# Variants of a minibinder against a Zixibacteria histidine kinase

The target was a histidine kinase from unclassified candidate division Zixibacteria.

Target sequence: MKVSDILATKGRKVVSIETANTLKEAMDSIVTNKIGALLILKEKELVGIISERDLIRELHKTGESALGKKVGEVMTTNIVVGLPDDDIEEVEALMTKNRFRHLPIFDKGKVAGIVSIGDIVKLLAADRKTENRYLKDYITGKYPG

Starting binder: GLRAQLARRQRLLAEAKRVYRAARRNPFNGKPEDSPEFIRYHRILKRWMALNERVDELEQALA

A model of the two together, with the target as the first chain:
């Protein structure tokens, strides 16, 4: 299974914000668009990522005053990107090893989506249920041959 | 011509893609943005992104 399989199910919607925007604006965008992370651009270049977990951490640390901070002060800048033809098990291992939960997907010169560790686990779990059903039917003789 | 330019850029893109995939396996191991490791990784990523954009432009010009 490929990263493109996740994008086909999840969609390719990309929501972004700029480094000078505030954490309040980032939070509003995450809530409005029902997403777990935002990509952060500077002059159309991908420069970072910020997640719900990052926002929760900042709010816990400094309370409501965190909302006035700039996204550029809080964002993750060590960006790893994926490709549509990446194998999802290899991506899962990459994300686990390097301890990040969201992977921007880059396709033909553009950011084409975001894949989360949860998206990968969900697809792998669905595939195992399908495989188990076929094994059951084979053992019970539903597929002779 | 444009087709020859596209073919050359596509070969460079395939190489850059392989180099990028190798680099991201251990991108910078938590090192700061001014470290040689981060700078090397980021340069590889940006080169690959730029080649993707150039190939896309050439493909659109030939469509």

Every structure here was computed, and every binding outcome is a prediction from the modelled interface, not a measurement.

## 1. R25V and E33L

These swaps were predicted to make the binder bind far worse than the start. Its Arg25 had grazed target Leu94, Lys97 and Asn98, and its loop residue Glu33 had hydrogen-bonded to target Thr77. Leucine cannot make that bond, but the mutant could not be placed reliably, leaving the cause uncertain.

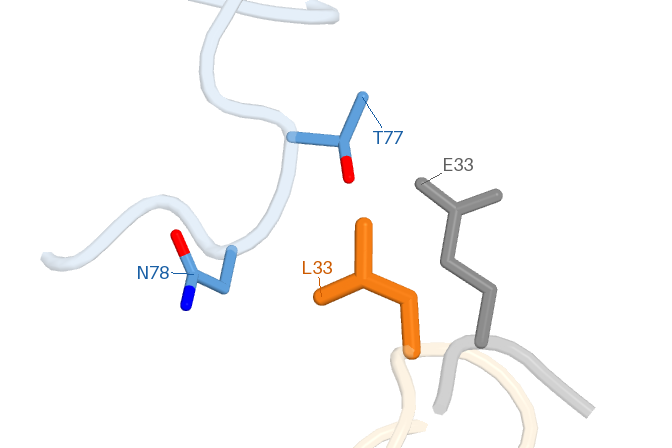
E33L is overlaid on the earlier pose near target Thr77 and Asn78, with the old side chain gray, the new one orange and target residues blue. In every panel, a dashed line is a polar contact in that particular model; the text goes by what most predictions agree on, which may be fewer bonds.

## 2. E33P and W48L

With this pair, affinity was expected to fall sharply. Proline removed the binder's Glu33 carboxylate, while leucine shrank Trp48, which had rested against target Val81, Leu83 and Phe106 from helix 2. No dependable pose emerged, and neither swap could be blamed alone.

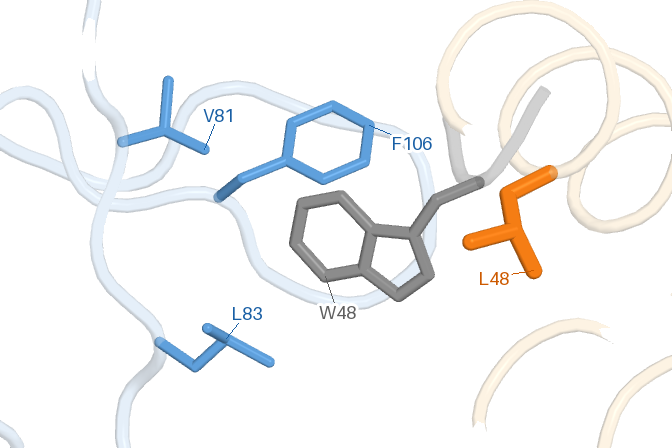
W48L is overlaid on the earlier pose beside target Val81, Leu83 and Phe106.

## 3. K17Y and L45F

In the modelled complex, this mutant bound less favorably than the start. Binder Lys17, on helix 1, had lain against target Leu83 and formed a salt bridge with Asp85, while binder Leu45 had brushed target Ile79 and Val81. Lost charge or added bulk may have hurt, though the new pose was uncertain.

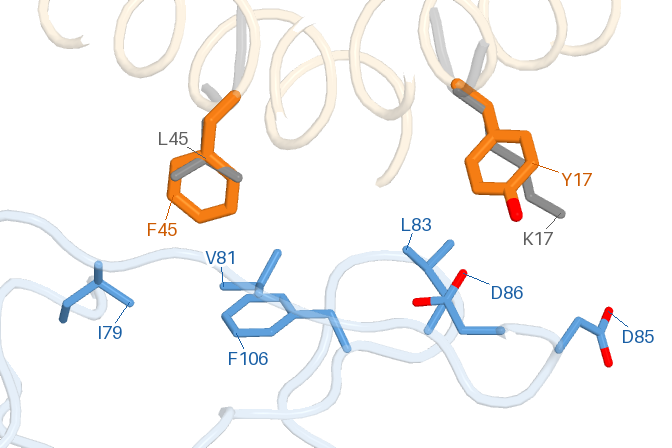
K17Y and L45F are shown with target Ile79, Val81, Leu83 and Asp85.

## 4. Y20H and F28P

Predicted affinity dropped steeply after these swaps. Binder Tyr20 had packed against target Val81 and Leu83 and hydrogen-bonded to the Val81 backbone, while binder Phe28 had leaned on target Asn78. The shorter histidine may not reach that backbone, but there was no trustworthy pose to check.

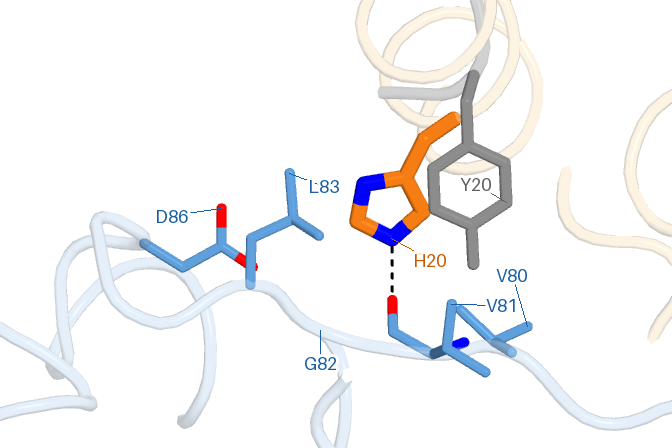
Y20H is shown with target Val80, Val81 and Leu83.

## 5. R21E and E33Q

The prediction was much weaker binding, with no settled pose. Binder Arg21 had formed salt bridges with target Asp85 and Asp86, so glutamate probably replaced attraction with repulsion. Glutamine at binder position 33 could in principle still bond to target Thr77.

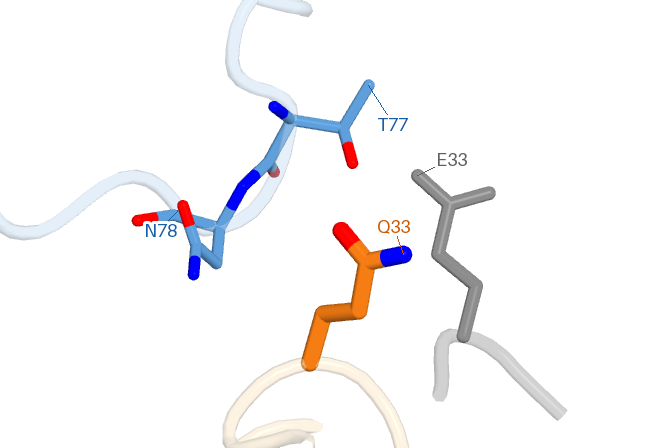
E33Q is overlaid on the earlier pose near target Thr77 and Asn78.

## 6. F38L and E53T

With these helix 2 swaps, affinity was expected to rise, and both were carried forward. Binder Leu38 only grazed target Asn78, where phenylalanine had packed, and Thr53 brushed target Gly109, where glutamate had made no steady contact.

Elsewhere, the binder's Arg25 backbone bonded to target Asn98, its Asn26 settled against target Lys97, and its His42 bonded to target Asn78, while its Glu33 let go of target Thr77. The gain may have come from this resettling.

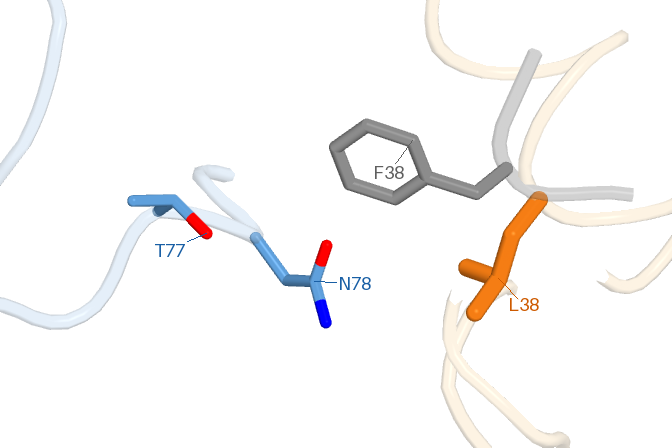
F38L is shown with target Thr77 and Asn78.

## 7. R21Y and R24V

Modelled with the target, this mutant bound far less favorably than the best design so far and found no reliable position. Binder Arg21 had paired with target Asp85 and Asp86. Binder Arg24 had also paired with Asp86, besides packing against target Val80 and Leu94 and bonding to the Val81 backbone. Two neutral replacements probably left this acidic patch short of partners.

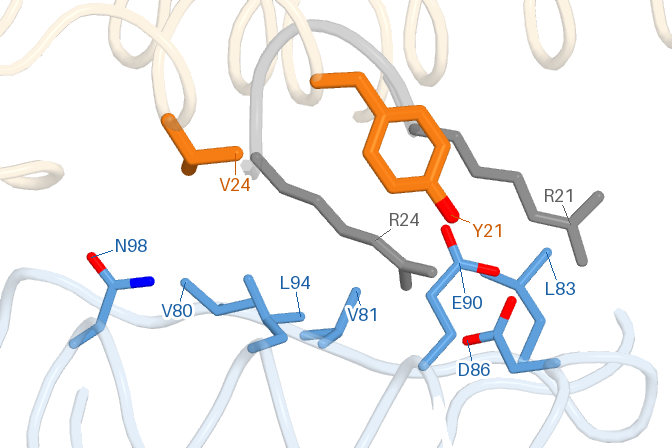
R24V and R21Y are overlaid on the earlier pose near target Val80, Val81, Asp86 and Leu94.

## 8. K17M and R25E

Computed affinity fell far below that of the best design so far, and the pose was unresolved. Methionine could mimic binder Lys17's packing against target Leu83, but not its salt bridge to Asp85. Binder Arg25 had bonded to target Asn98 through its backbone, which glutamate retains, so any harm there may have come from the reversed charge.

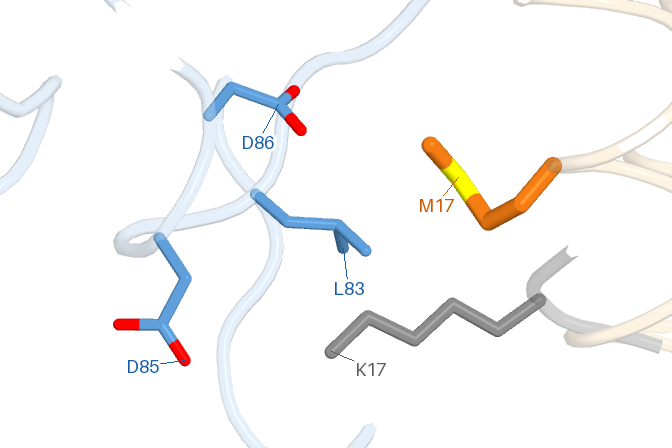
K17M is shown with target Leu83, Asp85 and Asp86.

## 9. N26I

This single swap was predicted to weaken binding greatly. Asn26, in the binder's loop, had rested against target Lys97, whereas the mutant had no credible placement. Branched, nonpolar isoleucine may suit neither the loop's shape nor that charged neighbor.

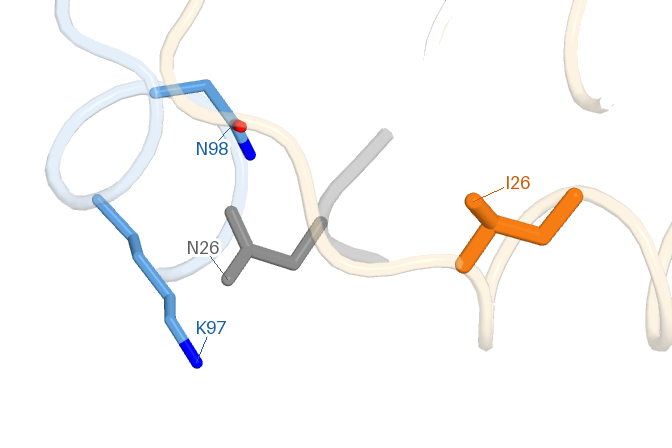
N26I is overlaid on the earlier pose beside target Lys97 and Asn98.

## 10. R21A and H42I

With these swaps, a large loss of affinity was expected. Alanine could not make binder Arg21's salt bridges to target Asp85 and Asp86, nor isoleucine the bond from binder His42 to target Asn78, and no clear pose remained. Every mutant lacking Arg21 fared badly, although each carried a second swap.

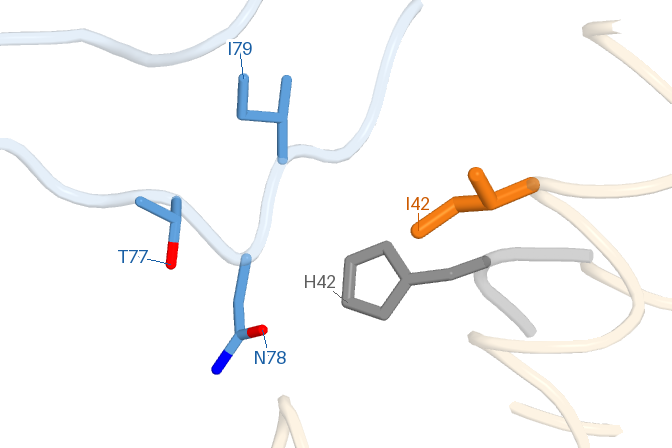
H42I is overlaid on the earlier pose near target Thr77, Asn78 and Ile79.

## 11. F28V and Y41L

In the model, this mutant bound much less favorably than the best design so far, with its position left in doubt. Binder Phe28 had packed against target Asn78 and Val80, and binder Tyr41 had hydrogen-bonded to the backbone of target Ile79. Leucine has no hydroxyl for that bond, a plausible but unisolated cause.

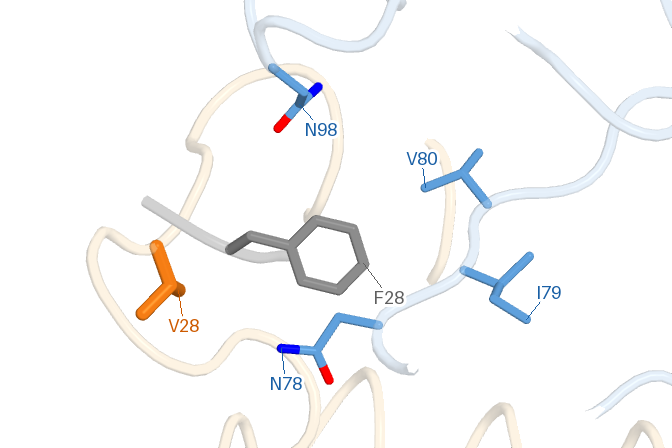
F28V is overlaid on the earlier pose near target Asn78, Ile79 and Val80.

## 12. F28P

Predicted affinity increased, and the swap was kept. Binder Pro28 only skimmed target Asn78, giving up phenylalanine's packing there and on Val80. In exchange, binder Pro27 met target Val80, and binder Asn26 and the Arg25 backbone both hydrogen-bonded to target Lys97. These replaced Asn26's packing and Arg25's bond to target Asn98, and binder His42 lost its bond to target Asn78.

Proline may have stiffened the loop in a useful shape. The result also pointed to Y20H as the likelier problem in mutant 4, though the background differed.

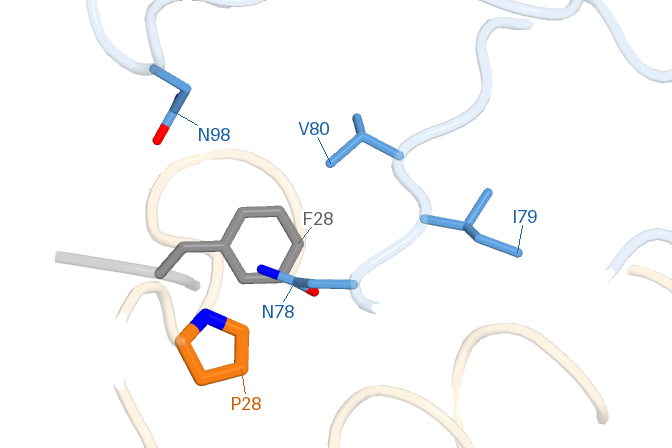
F28P is shown with target Asn78, Val80 and Asn98.

## 13. L38F and D56Y

Together these swaps were predicted to make binding far worse. On helix 2, binder Leu38 had by now been resting against target Asn78, and binder Asp56 against target Lys108. Restoring phenylalanine might have crowded the altered loop, but no reliable pose was available to show this.

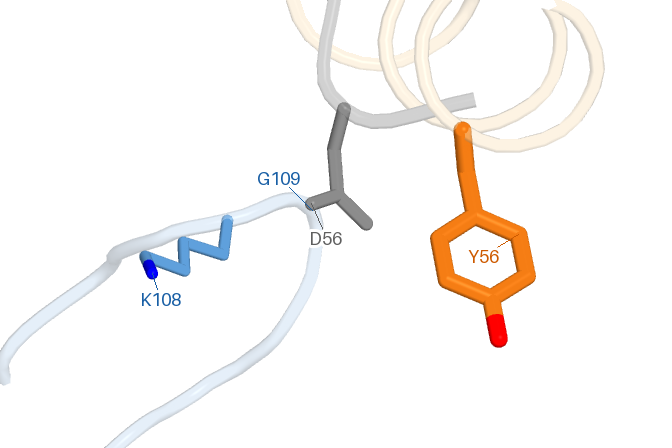
D56Y is overlaid on the earlier pose beside target Lys108 and Gly109.

## 14. R9A and D56Y

With this pair, affinity was expected to improve, and both swaps joined the best design so far. Binder position 9 made no steady target contact before or after, while Tyr56 lay against target Lys108 as aspartate had. Binder Tyr41 gained packing against target Asn78 and Ile79, and binder Leu45 against Ile79, while the on-and-off bond from binder Glu33 to target Thr77 was lost.

An aromatic ring can cover lysine's hydrocarbon stem, but neither swap was isolated. Since Tyr56 was acceptable here, L38F became the main suspect in mutant 13.

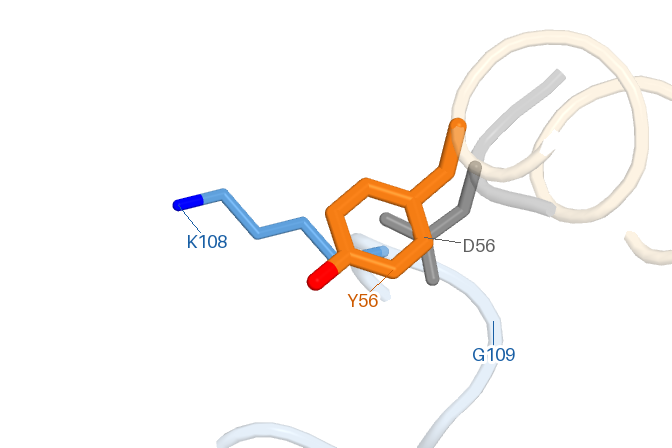
D56Y is shown with target Lys108 and Gly109.

## 15. L13Y and W48L

The modelled mutant bound more favorably than the best design so far and replaced it. Binder Tyr13 lightly touched target Leu83, where leucine had made no steady contact. Binder Leu48 kept tryptophan's contact with Leu83 but not those with target Val81 and Phe106, and binder Pro28, Leu38 and Tyr41 stopped packing against target Asn78.

These contacts did not explain the gain. Tolerance of Leu48 did, however, cast suspicion on E33P in mutant 2.

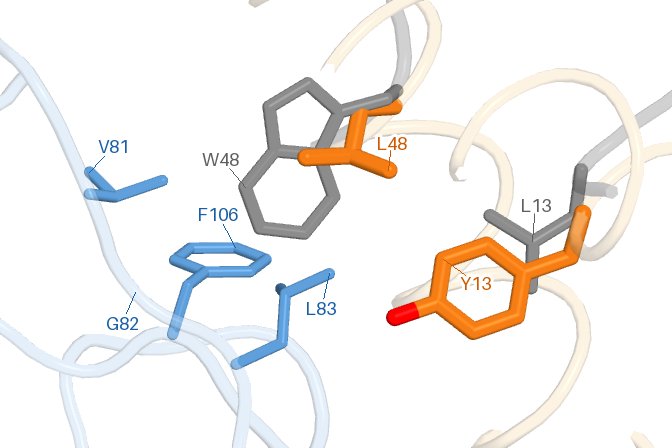
W48L and L13Y are shown with target Val81, Leu83 and Phe106.

## 16. L38K and T53L

Predicted affinity stayed about level, and neither swap was kept. Binder Lys38 grazed target Asn78 as leucine had, and binder Leu53 sat against target Gly109 as threonine had, consistent with the unchanged outcome.

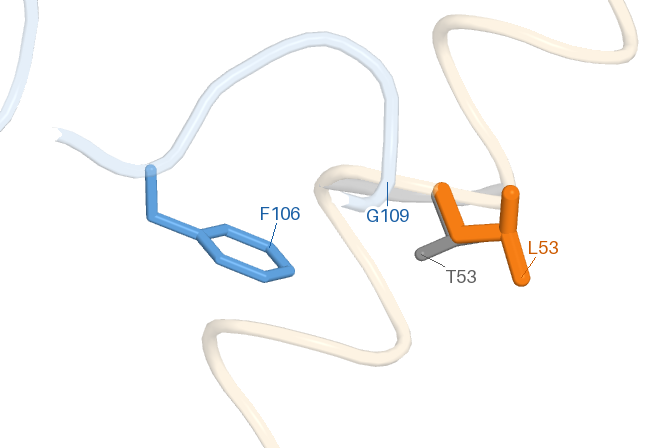
T53L is shown with target Phe106 and Gly109.

## What the target wants from a binder

Mutant 15 was the best design overall, predicted to bind far better than the start through a confidently modelled interface. It carried R9A, L13Y, F28P, F38L, W48L, E53T and D56Y.

Final binder: GLRAQLARAQRLYAEAKRVYRAARRNPPNGKPEDSPELIRYHRILKRLMALNTRVYELEQALA

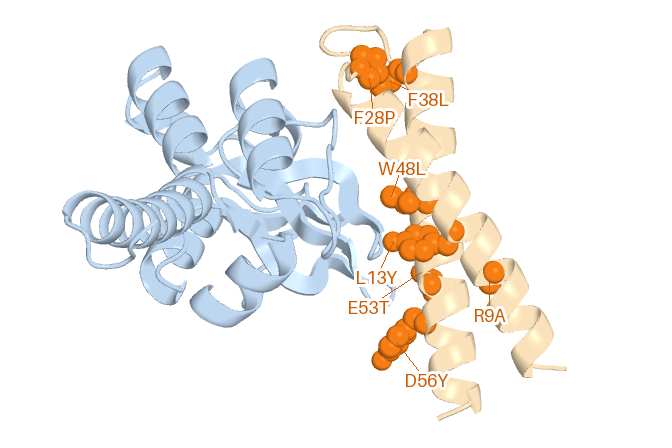
The final complex is shown with the target pale blue, the binder pale orange and side chains that differ from the start as orange spheres.

The predictions favored positive side chains on the binder's helix 1, with Lys17, Arg21 and Arg24 facing target Asp85 and Asp86. They also favored keeping binder Tyr20 and Tyr41, which bonded to the target backbone at Val81 and Ile79. In the binder's loop, they preferred polar Asn26 beside target Lys97, followed by two prolines.

Along helix 2 of the best design, nonpolar Leu45, Leu48 and Met49 covered target Val81, Leu83 and Phe106. Binder Asn52 bonded to the backbone of target Lys108 and Gly109, with binder Thr53 and Tyr56 packed alongside.

The predictions argued against isoleucine at binder position 26. From paired swaps, and so less certainly, they also disfavored removing the positive charges facing the acidic patch, shortening Tyr20 or Tyr41, replacing Glu33, and returning phenylalanine to position 38.